# A nanobody against a Paenibacillus DUF3908 protein

Target, a DUF3908 domain-containing protein: MNSYHDFKREMGSISYGGYTKILSNIQKYVTDDEVRAFYPKNFFTDSAEVEFFIFTEKSIIRFRQNARASDVMYYKNFQVETLRIIKSNSRQEERQLEIKLRSGESFFFDSKADSNHHWEDTYGKYIENIFIVLK

Starting nanobody: QVQLVESGGGLVQPRGSLRLSCAASGFTFPIIFMSWYRQAPGKEREMVSTIGIGGIMTNYSDSVKGRFTISRDNAKNTVYLHMNSLKPEDTAVYYCNAWTRKREPWGQGTQVTVSS

A model of the two together, with the target as the first chain:
Amino acid sequence: MNSYHDFKREMGSISYGGYTKILSNIQKYVTDDEVRAFYPKNFFTDSAEVEFFIFTEKSIIRFRQNARASDVMYYKNFQVETLRIIKSNSRQEERQLEIKLRSGESFFFDSKADSNHHWEDTYGKYIENIFIVLK
Amino acid sequence: QVQLVESGGGLVQPRGSLRLSCAASGFTFPIIFMSWYRQAPGKEREMVSTIGIGGIMTNYSDSVKGRFTISRDNAKNTVYLHMNSLKPEDTAVYYCNAWTRKREPWGQGTQVTVSS
């Protein structure tokens, strides 16, 4: 699918400060070699806040950016308690993913809600890759 | 003001090729995605292919993957759909659509007919 390297190159073509700022912030904490999967939540919606999830071998890292602040949260040495993927029978690539960590945290990804009609199939593929990496 | 104009449709024999074009004008915001959709008689409009502003991120429906190629020429503000190995099932009106975070205009469409 679209790799993290290609995603960064694509977003680098957009003269839009919110994308540039969050991607620059990610590069301060994460090298490309560490990235096993990623999820650019709300990058292509009308949301004022963008989120970016990075999955490394040992960590889940959440980056958030809005007009007021940025936020970085590490879930280090995580252990998955449950991992549930839901695939649509009628819409190609539509997927939902629920991740519950043994530490109590939960994440929910929805390829339709987290994107738009133009890109939701690609978000389904991002979700599939996260499932593959975490299973 | 903002305008998307499709061209390049027509009548083609099975296994033939066509190139569709979508020319964009009047935009004051970056066009982050350009997409091709199609609608056959009696069917819902469906996504065919999408391309990002950088020309790097692309997506294709399973029904066209391997046969169609999307490309973008930002100097001409134009997106192309190269259609190869055409089948009667590809017969539809093809629409282009743009996403800018602010606006999501549609073109008026171009007819592609693949004869049997």
């Amino acid at each position: 699918m679209n790799s993290y390297h290609d995603f960064k190159r694509e977003m680098g073509s957009i003269s839009y400060g919110g994308y540039t700022k969050i991607l620059s912030n990610i590069q301060k904490y994460v090298t490309d070699d560490e990235v096993r999967a990623f999820y650019p939540k709300n990058f292509f919606t009308d949301s004022a806040e963008v989120e970016f999830f990075i999955f490394t071998e040992k960590s889940i890292i959440r980056f958030r950016q809005n007009a007021r602040a940025s936020d970085v949260m590490y879930y280090k040495n995580f252990q998955v308690e449950t991992l549930r993927i839901i695939k649509s029978n009628s819409r190609q690539e539509e997927r939902q993913l629920e991740i519950k960590l043994r530490s109590g945290e939960s994440f929910f990804f929805d390829s339709k809600a987290d994107s738009n009609h133009h890109w939701e199939d690609t978000y389904g593929k991002y979700i599939e890759n996260i499932f593959i990496v975490l299973k | 003001q903002v305008q998307l104009v499709e061209s390049g449709g027509g009548l083609v024999q099975p296994r033939g090729s066509l190139r569709l074009s979508c020319a964009a004008s009047g935009f004051t915001f970056p066009i982050i995605f350009m997409s091709w959709y199609r609608q056959a008689p009696g069917k819902e409009r469906e996504m065919v292919s999408t391309i990002g502003i950088g020309g790097i991120m692309t997506n294709y429906s399973d029904s066209v993957k391997g046969r169609f190629t999307i490309s973008r020429d930002n100097a001409k503000n134009t997106v192309y759909l190269h259609m190869n190995s055409l089948k009667p099932e590809d017969t539809a009106v093809y629409y282009c659509n743009a996403w800018t975070r602010k606006r999501e205009p549609w073109g008026q469409g171009t007819q592609v007919t693949v004869s049997s």

The site spans the target's helix around Glu10, the following loop through Tyr16, and two loops carrying Phe44, His118 and Trp119. The nanobody's CDR2 lies against the helix, while CDR1 and CDR3 reach across the loops. Numbering is sequential along each chain, without antibody conventions.

All structures are predicted, and each mutation's effect is inferred from a model's score for the interface, with nothing measured. Every trial mutates the template, the best nanobody so far.

## The aromatic patch and its neighbours

Trial 1 makes Trp99→Ile in CDR3, which is inferior by the score. The tryptophan lies against target Phe44, Thr45 and His118, and without it the model cannot place the nanobody confidently. Isoleucine is hydrophobic too, but probably cannot cover the same surface.

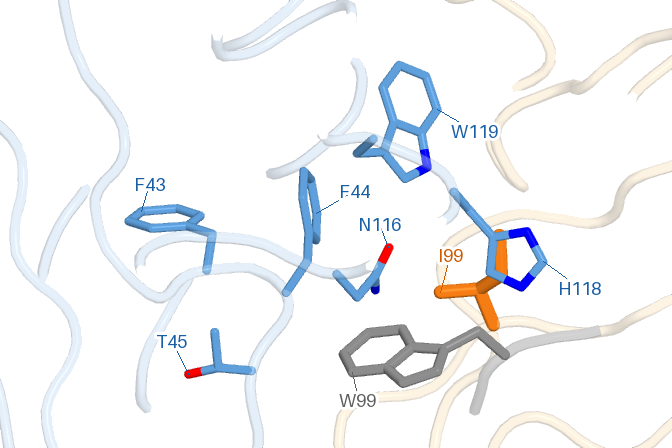
Trp99→Ile near target Phe44, Thr45 and His118, with the old side chain gray, the new one orange and target residues blue. Each close-up shows one of several predicted models, with close polar atoms joined by dashes; the discussion ignores those that don't recur across predictions.

Trial 2 combines Ile32→Met, Ile56→Trp and Asn59→Lys, and scores level with the template, which stays. Met32 extends from target Ile14 to Tyr19 and Phe44, while Trp56 keeps isoleucine's contacts. Lys59 trades a hydrogen bond to target Lys125 for one to the His118 backbone and a salt bridge with Asp121. Losses elsewhere, including binder Thr50's hold on target His118, may offset these gains.

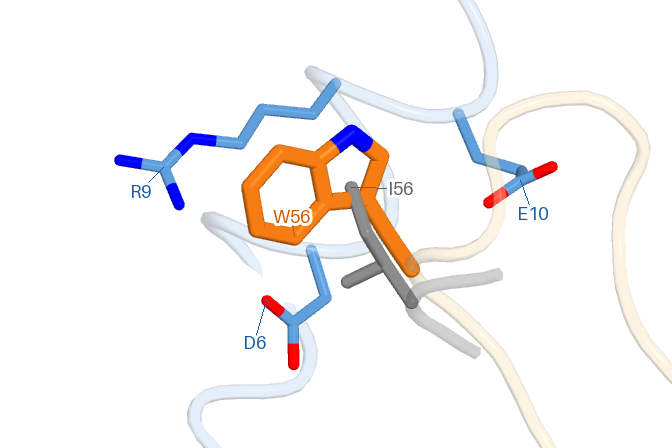
Ile56→Trp beside target Asp6, Arg9 and Glu10.

Trial 3, Trp99→Ala, is far inferior by the score. No reliable pose emerges. Alanine offers target Phe44 and His118 even less surface than isoleucine, suggesting that this position needs bulk.

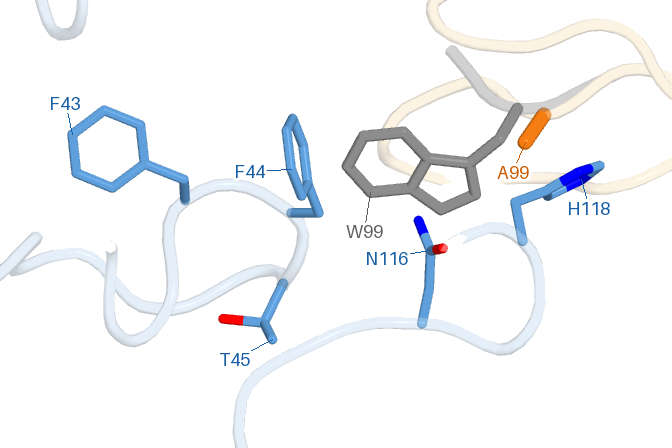
Trp99→Ala near target Phe44, Thr45 and His118.

In trial 4, Phe33→Leu, Gly55→Tyr and Met57→Asn give a far inferior score. The template's Phe33 nestles against target Phe44, His118 and Trp119, its Met57 covers Phe7, Glu10 and Trp119, and its Gly55 only grazes Glu10. The variant's placement is uncertain; lost packing or crowding at 55 could be responsible.

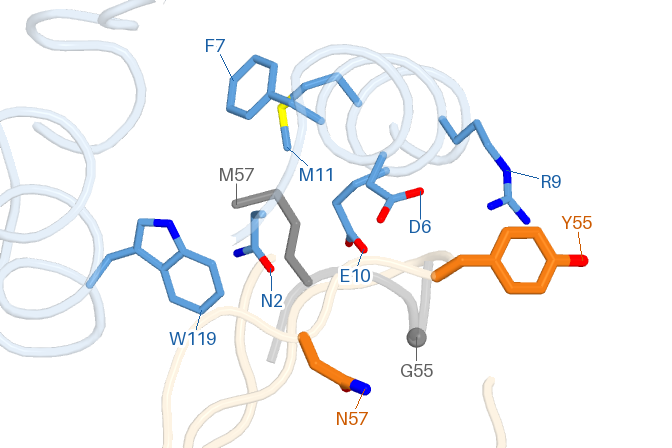
Met57→Asn and Gly55→Tyr, laid onto the template's pose, near target Phe7, Glu10 and Trp119.

Trial 5 brings Thr50→Ile, Met57→Glu and Thr58→Asp, and the result is far inferior, with no dependable pose. Isoleucine lacks the hydroxyl with which Thr50 can bond to the target's His118 backbone. The two new acids may also be unwelcome near target Glu10, although no mutation is isolated.

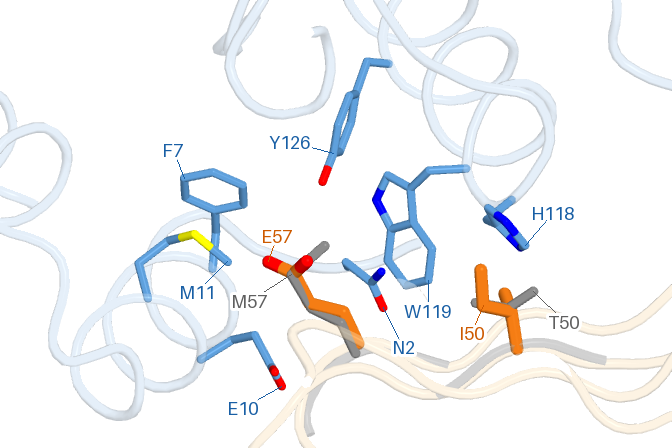
Met57→Glu and Thr50→Ile, laid onto the template's pose, near target Glu10, His118 and Trp119.

Phe33→Arg, alone in trial 6, is inferior by the score. The model again leaves the complex unresolved. A flexible, charged side chain probably substitutes poorly for a ring among target Phe44, His118 and Trp119.

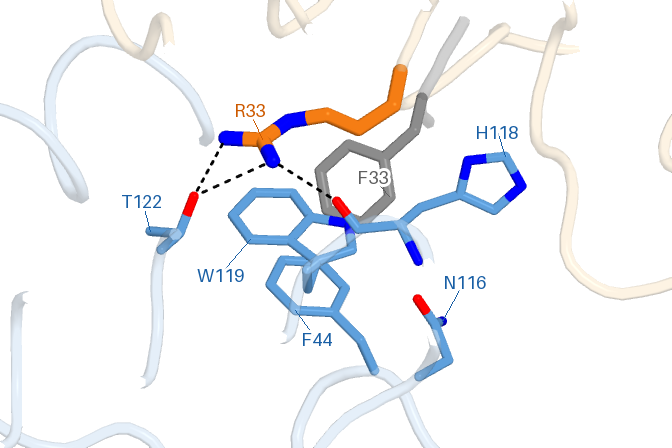
Phe33→Arg near target Phe44, His118 and Trp119.

## CDR2 at the helix, CDR3 at the rim

Trial 7 makes Gly54→Glu, Thr58→Ser and Arg101→Asn; the score is about unchanged, and so the template stays. Glu54 adds packing against target Glu10 and a hydrogen bond to Ser13, while position 58 remains peripheral. The shorter Asn101 still touches target Tyr16 but loses arginine's bonds to Tyr19 and the Phe43 and Ser47 backbones. Gains and losses may cancel.

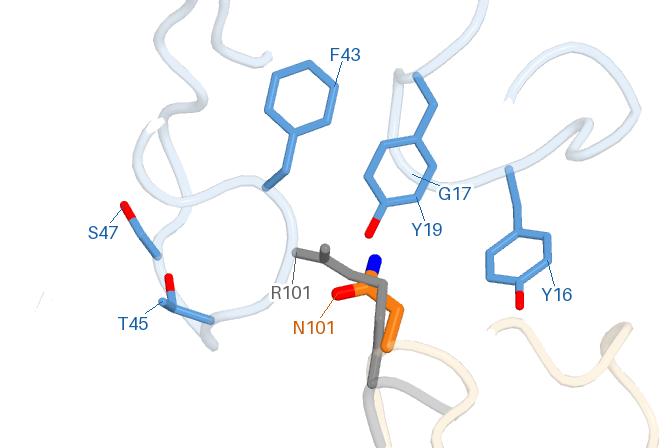
Arg101→Asn near target Tyr16, Tyr19, Phe43 and Ser47.

Trial 8 tests Gly54→Ser, which proves superior by the score and enters the template. Serine keeps the backbone hydrogen bond to target Glu10 and adds another through its hydroxyl, a natural partner for a carboxylate. This plausibly explains the gain, though bonds around target His118 also rearrange.

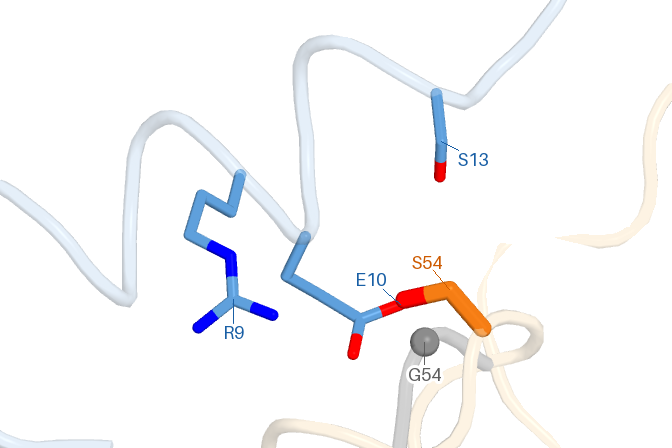
Gly54→Ser beside target Arg9, Glu10 and Ser13.

With Gly52→Phe, Ser54→Gly and Ile56→Ser, trial 9 comes out inferior. Phe52 reaches target Glu10, Met11, Phe44 and Trp119, where glycine made little contact. However, Ser54's extra bond disappears, as does binder Ile53's backbone bond to target Glu10. Ser56 bonds to that glutamate but gives up packing along the helix. Filling one space apparently does not repay these losses.

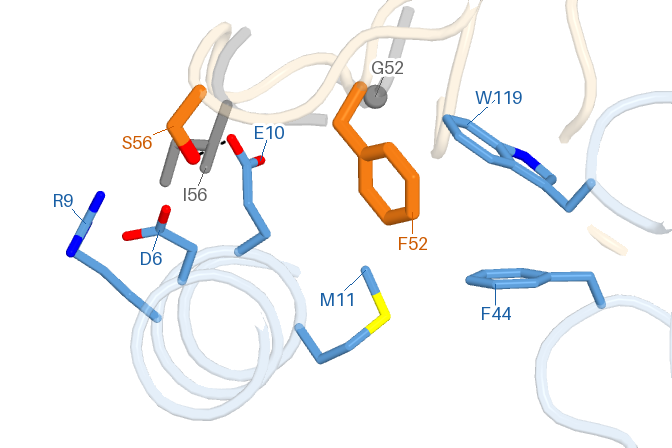
Ile56→Ser and Gly52→Phe near target Arg9, Glu10, Phe44 and Trp119.

Trial 10 reverses a CDR3 charge with Arg103→Glu and is inferior by the score. Neither residue touches the target steadily. Binder Tyr37 loses contact with target His118, but the contacts offer no direct explanation.

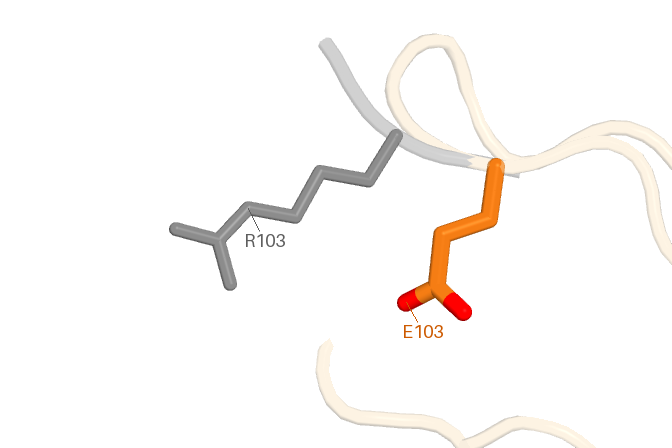
Arg103→Glu, with no target residue close enough to draw.

Trial 11 introduces Ser54→Tyr, Ile56→Tyr and Asn59→Tyr, a superior combination that becomes the template. Tyr54 exchanges serine's hydroxyl bond for packing against target Glu10 and Ser13. Tyr56 keeps its helix contacts and adds a hydrogen bond to target Arg9. Tyr59 stays against target Trp119 and bonds to Asp121 instead of the His118 backbone. A ring with a polar tip may suit these mixed surfaces, but the contributions cannot be separated.

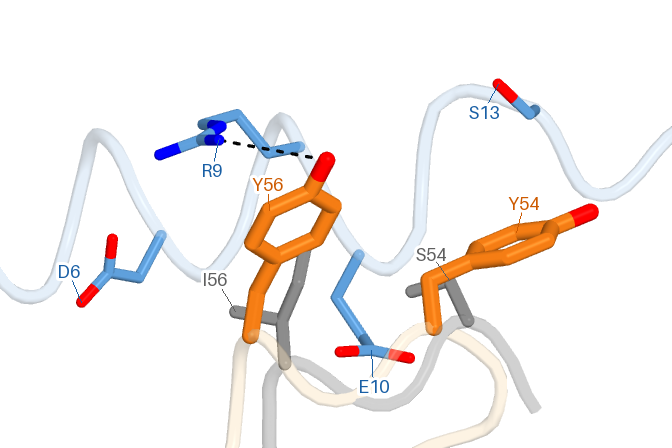
Ile56→Tyr and Ser54→Tyr along target Asp6, Arg9, Glu10 and Ser13.

## The CDR2 turn and the flanking loops

Thr58→Asp, Tyr59→Thr and Arg101→Lys leave trial 12 roughly tied with the template, so they are not kept. Asp58 gains a backbone bond to target Asn2, and Thr59 bonds to Thr122 in place of Asp121. Lys101 replaces arginine's network with a bond to the target's Thr45 backbone. That network again looks dispensable, at least alongside other mutations.

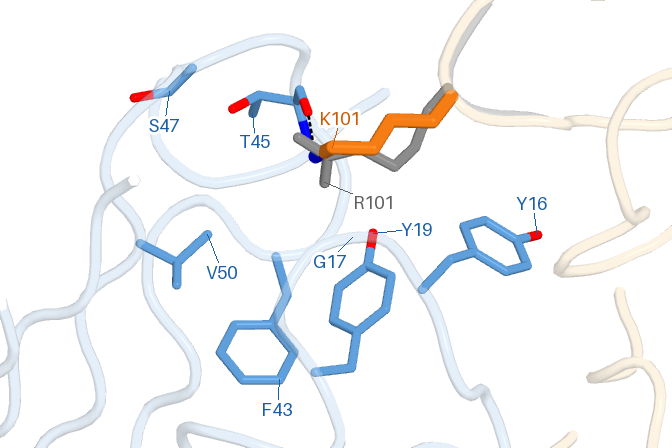
Arg101→Lys near target Tyr16, Tyr19 and Thr45.

Trial 13 joins Tyr54→His, Gly55→Asn and Trp99→Ile, and its score is far inferior. No convincing pose remains. Losing Trp99 was already costly alone, and the other mutations may disturb the turn whose backbone grips target Glu10.

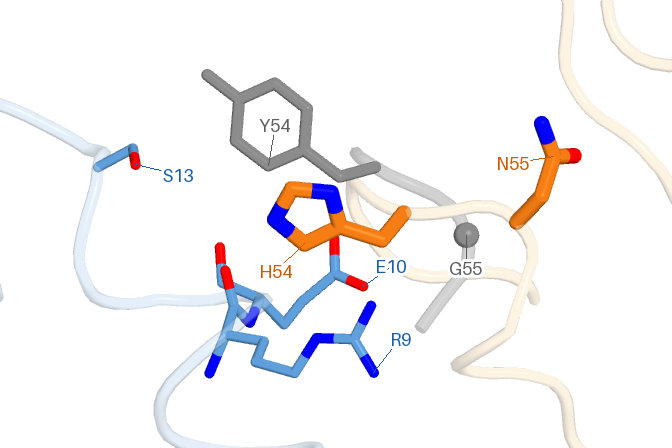
Tyr54→His and Gly55→Asn, laid onto the template's pose, beside target Arg9, Glu10 and Ser13.

In trial 14, Phe29→Ser, Tyr56→Ile and Tyr59→Asn are superior by the score and are carried forward. Position 29 has no steady target contact before or after. Ile56 drops the bond to target Arg9 but keeps the packing, and Asn59 returns from target Asp121 to the His118 backbone. Binder Tyr54 now also reaches target Ile14 and bonds to the Ser13 backbone. The turn may sit better, though Ser29's role is unexplained.

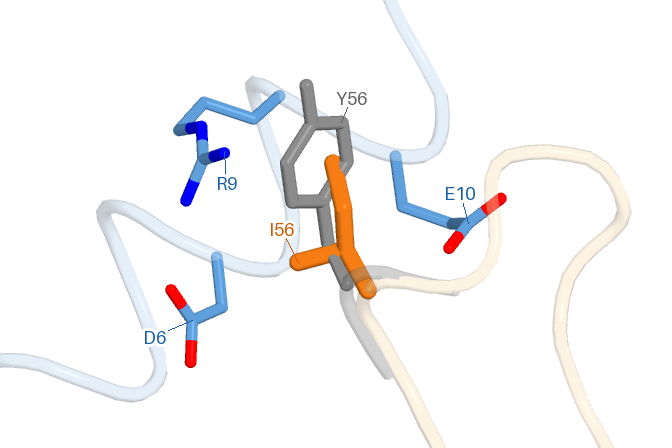
Tyr56→Ile beside target Asp6, Arg9 and Glu10.

Trial 15 makes Gly52→Lys, Tyr54→Val and Gly55→Arg, yielding a far inferior design that the model cannot position with confidence. Valine lacks tyrosine's reach toward target Ser13 and Ile14. Although positive charges might seem to suit target Glu10, long side chains replacing two glycines may crowd or reshape the turn.

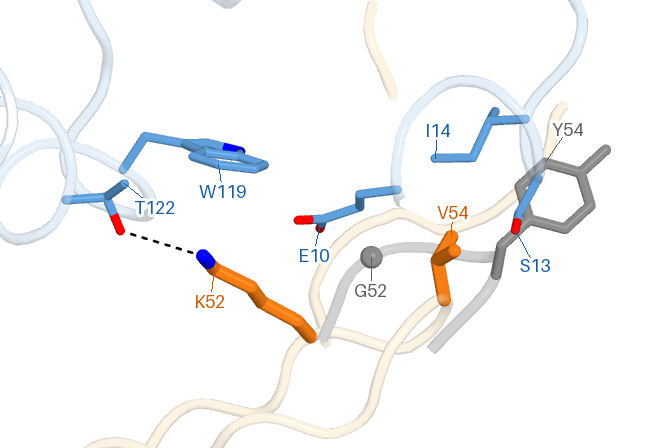
Tyr54→Val and Gly52→Lys, laid onto the template's pose, near target Glu10, Ser13, Ile14 and Trp119.

## The whole interface

The best design comes from trial 14. It is far superior to the start by the score, has a confidently predicted interface, and differs only by Phe29→Ser and Gly54→Tyr.

Final nanobody: QVQLVESGGGLVQPRGSLRLSCAASGFTSPIIFMSWYRQAPGKEREMVSTIGIYGIMTNYSDSVKGRFTISRDNAKNTVYLHMNSLKPEDTAVYYCNAWTRKREPWGQGTQVTVSS

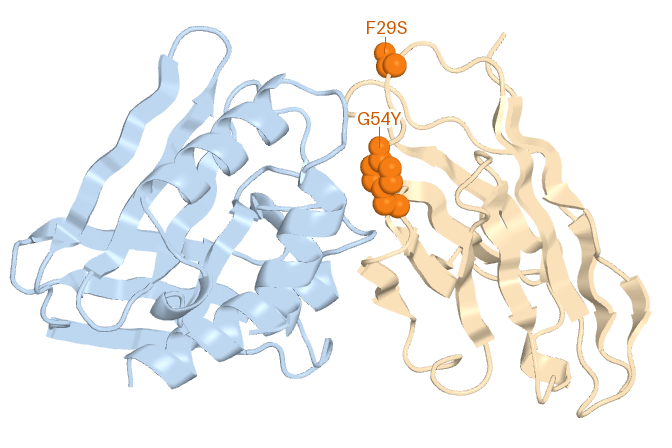
The final complex, with the target pale blue, the binder pale orange and the changed side chains as orange spheres.

## What this target wants

The predictions favor aromatic side chains at binder positions 33 and 99, against the target's Phe44 and His118 patch. Binder Ser35, Tyr37, Asn59 and Glu104 surround His118 with hydrogen bonds, although most were never varied.

Along the helix, they favor a CDR2 backbone that bonds repeatedly to target Glu10, with tyrosine at 54 reaching the next loop, a sizeable hydrophobic residue at 56, and methionine at 57 covering target Phe7 and Trp119. Binder positions 58, 59 and 101 appear more tolerant.

The predictions argue against shrinking Trp99, putting arginine at 33, or reversing Arg103's charge. Replacing Gly52 or Gly55, or making 57 polar, also looks unfavorable, though that evidence comes only from combined mutations.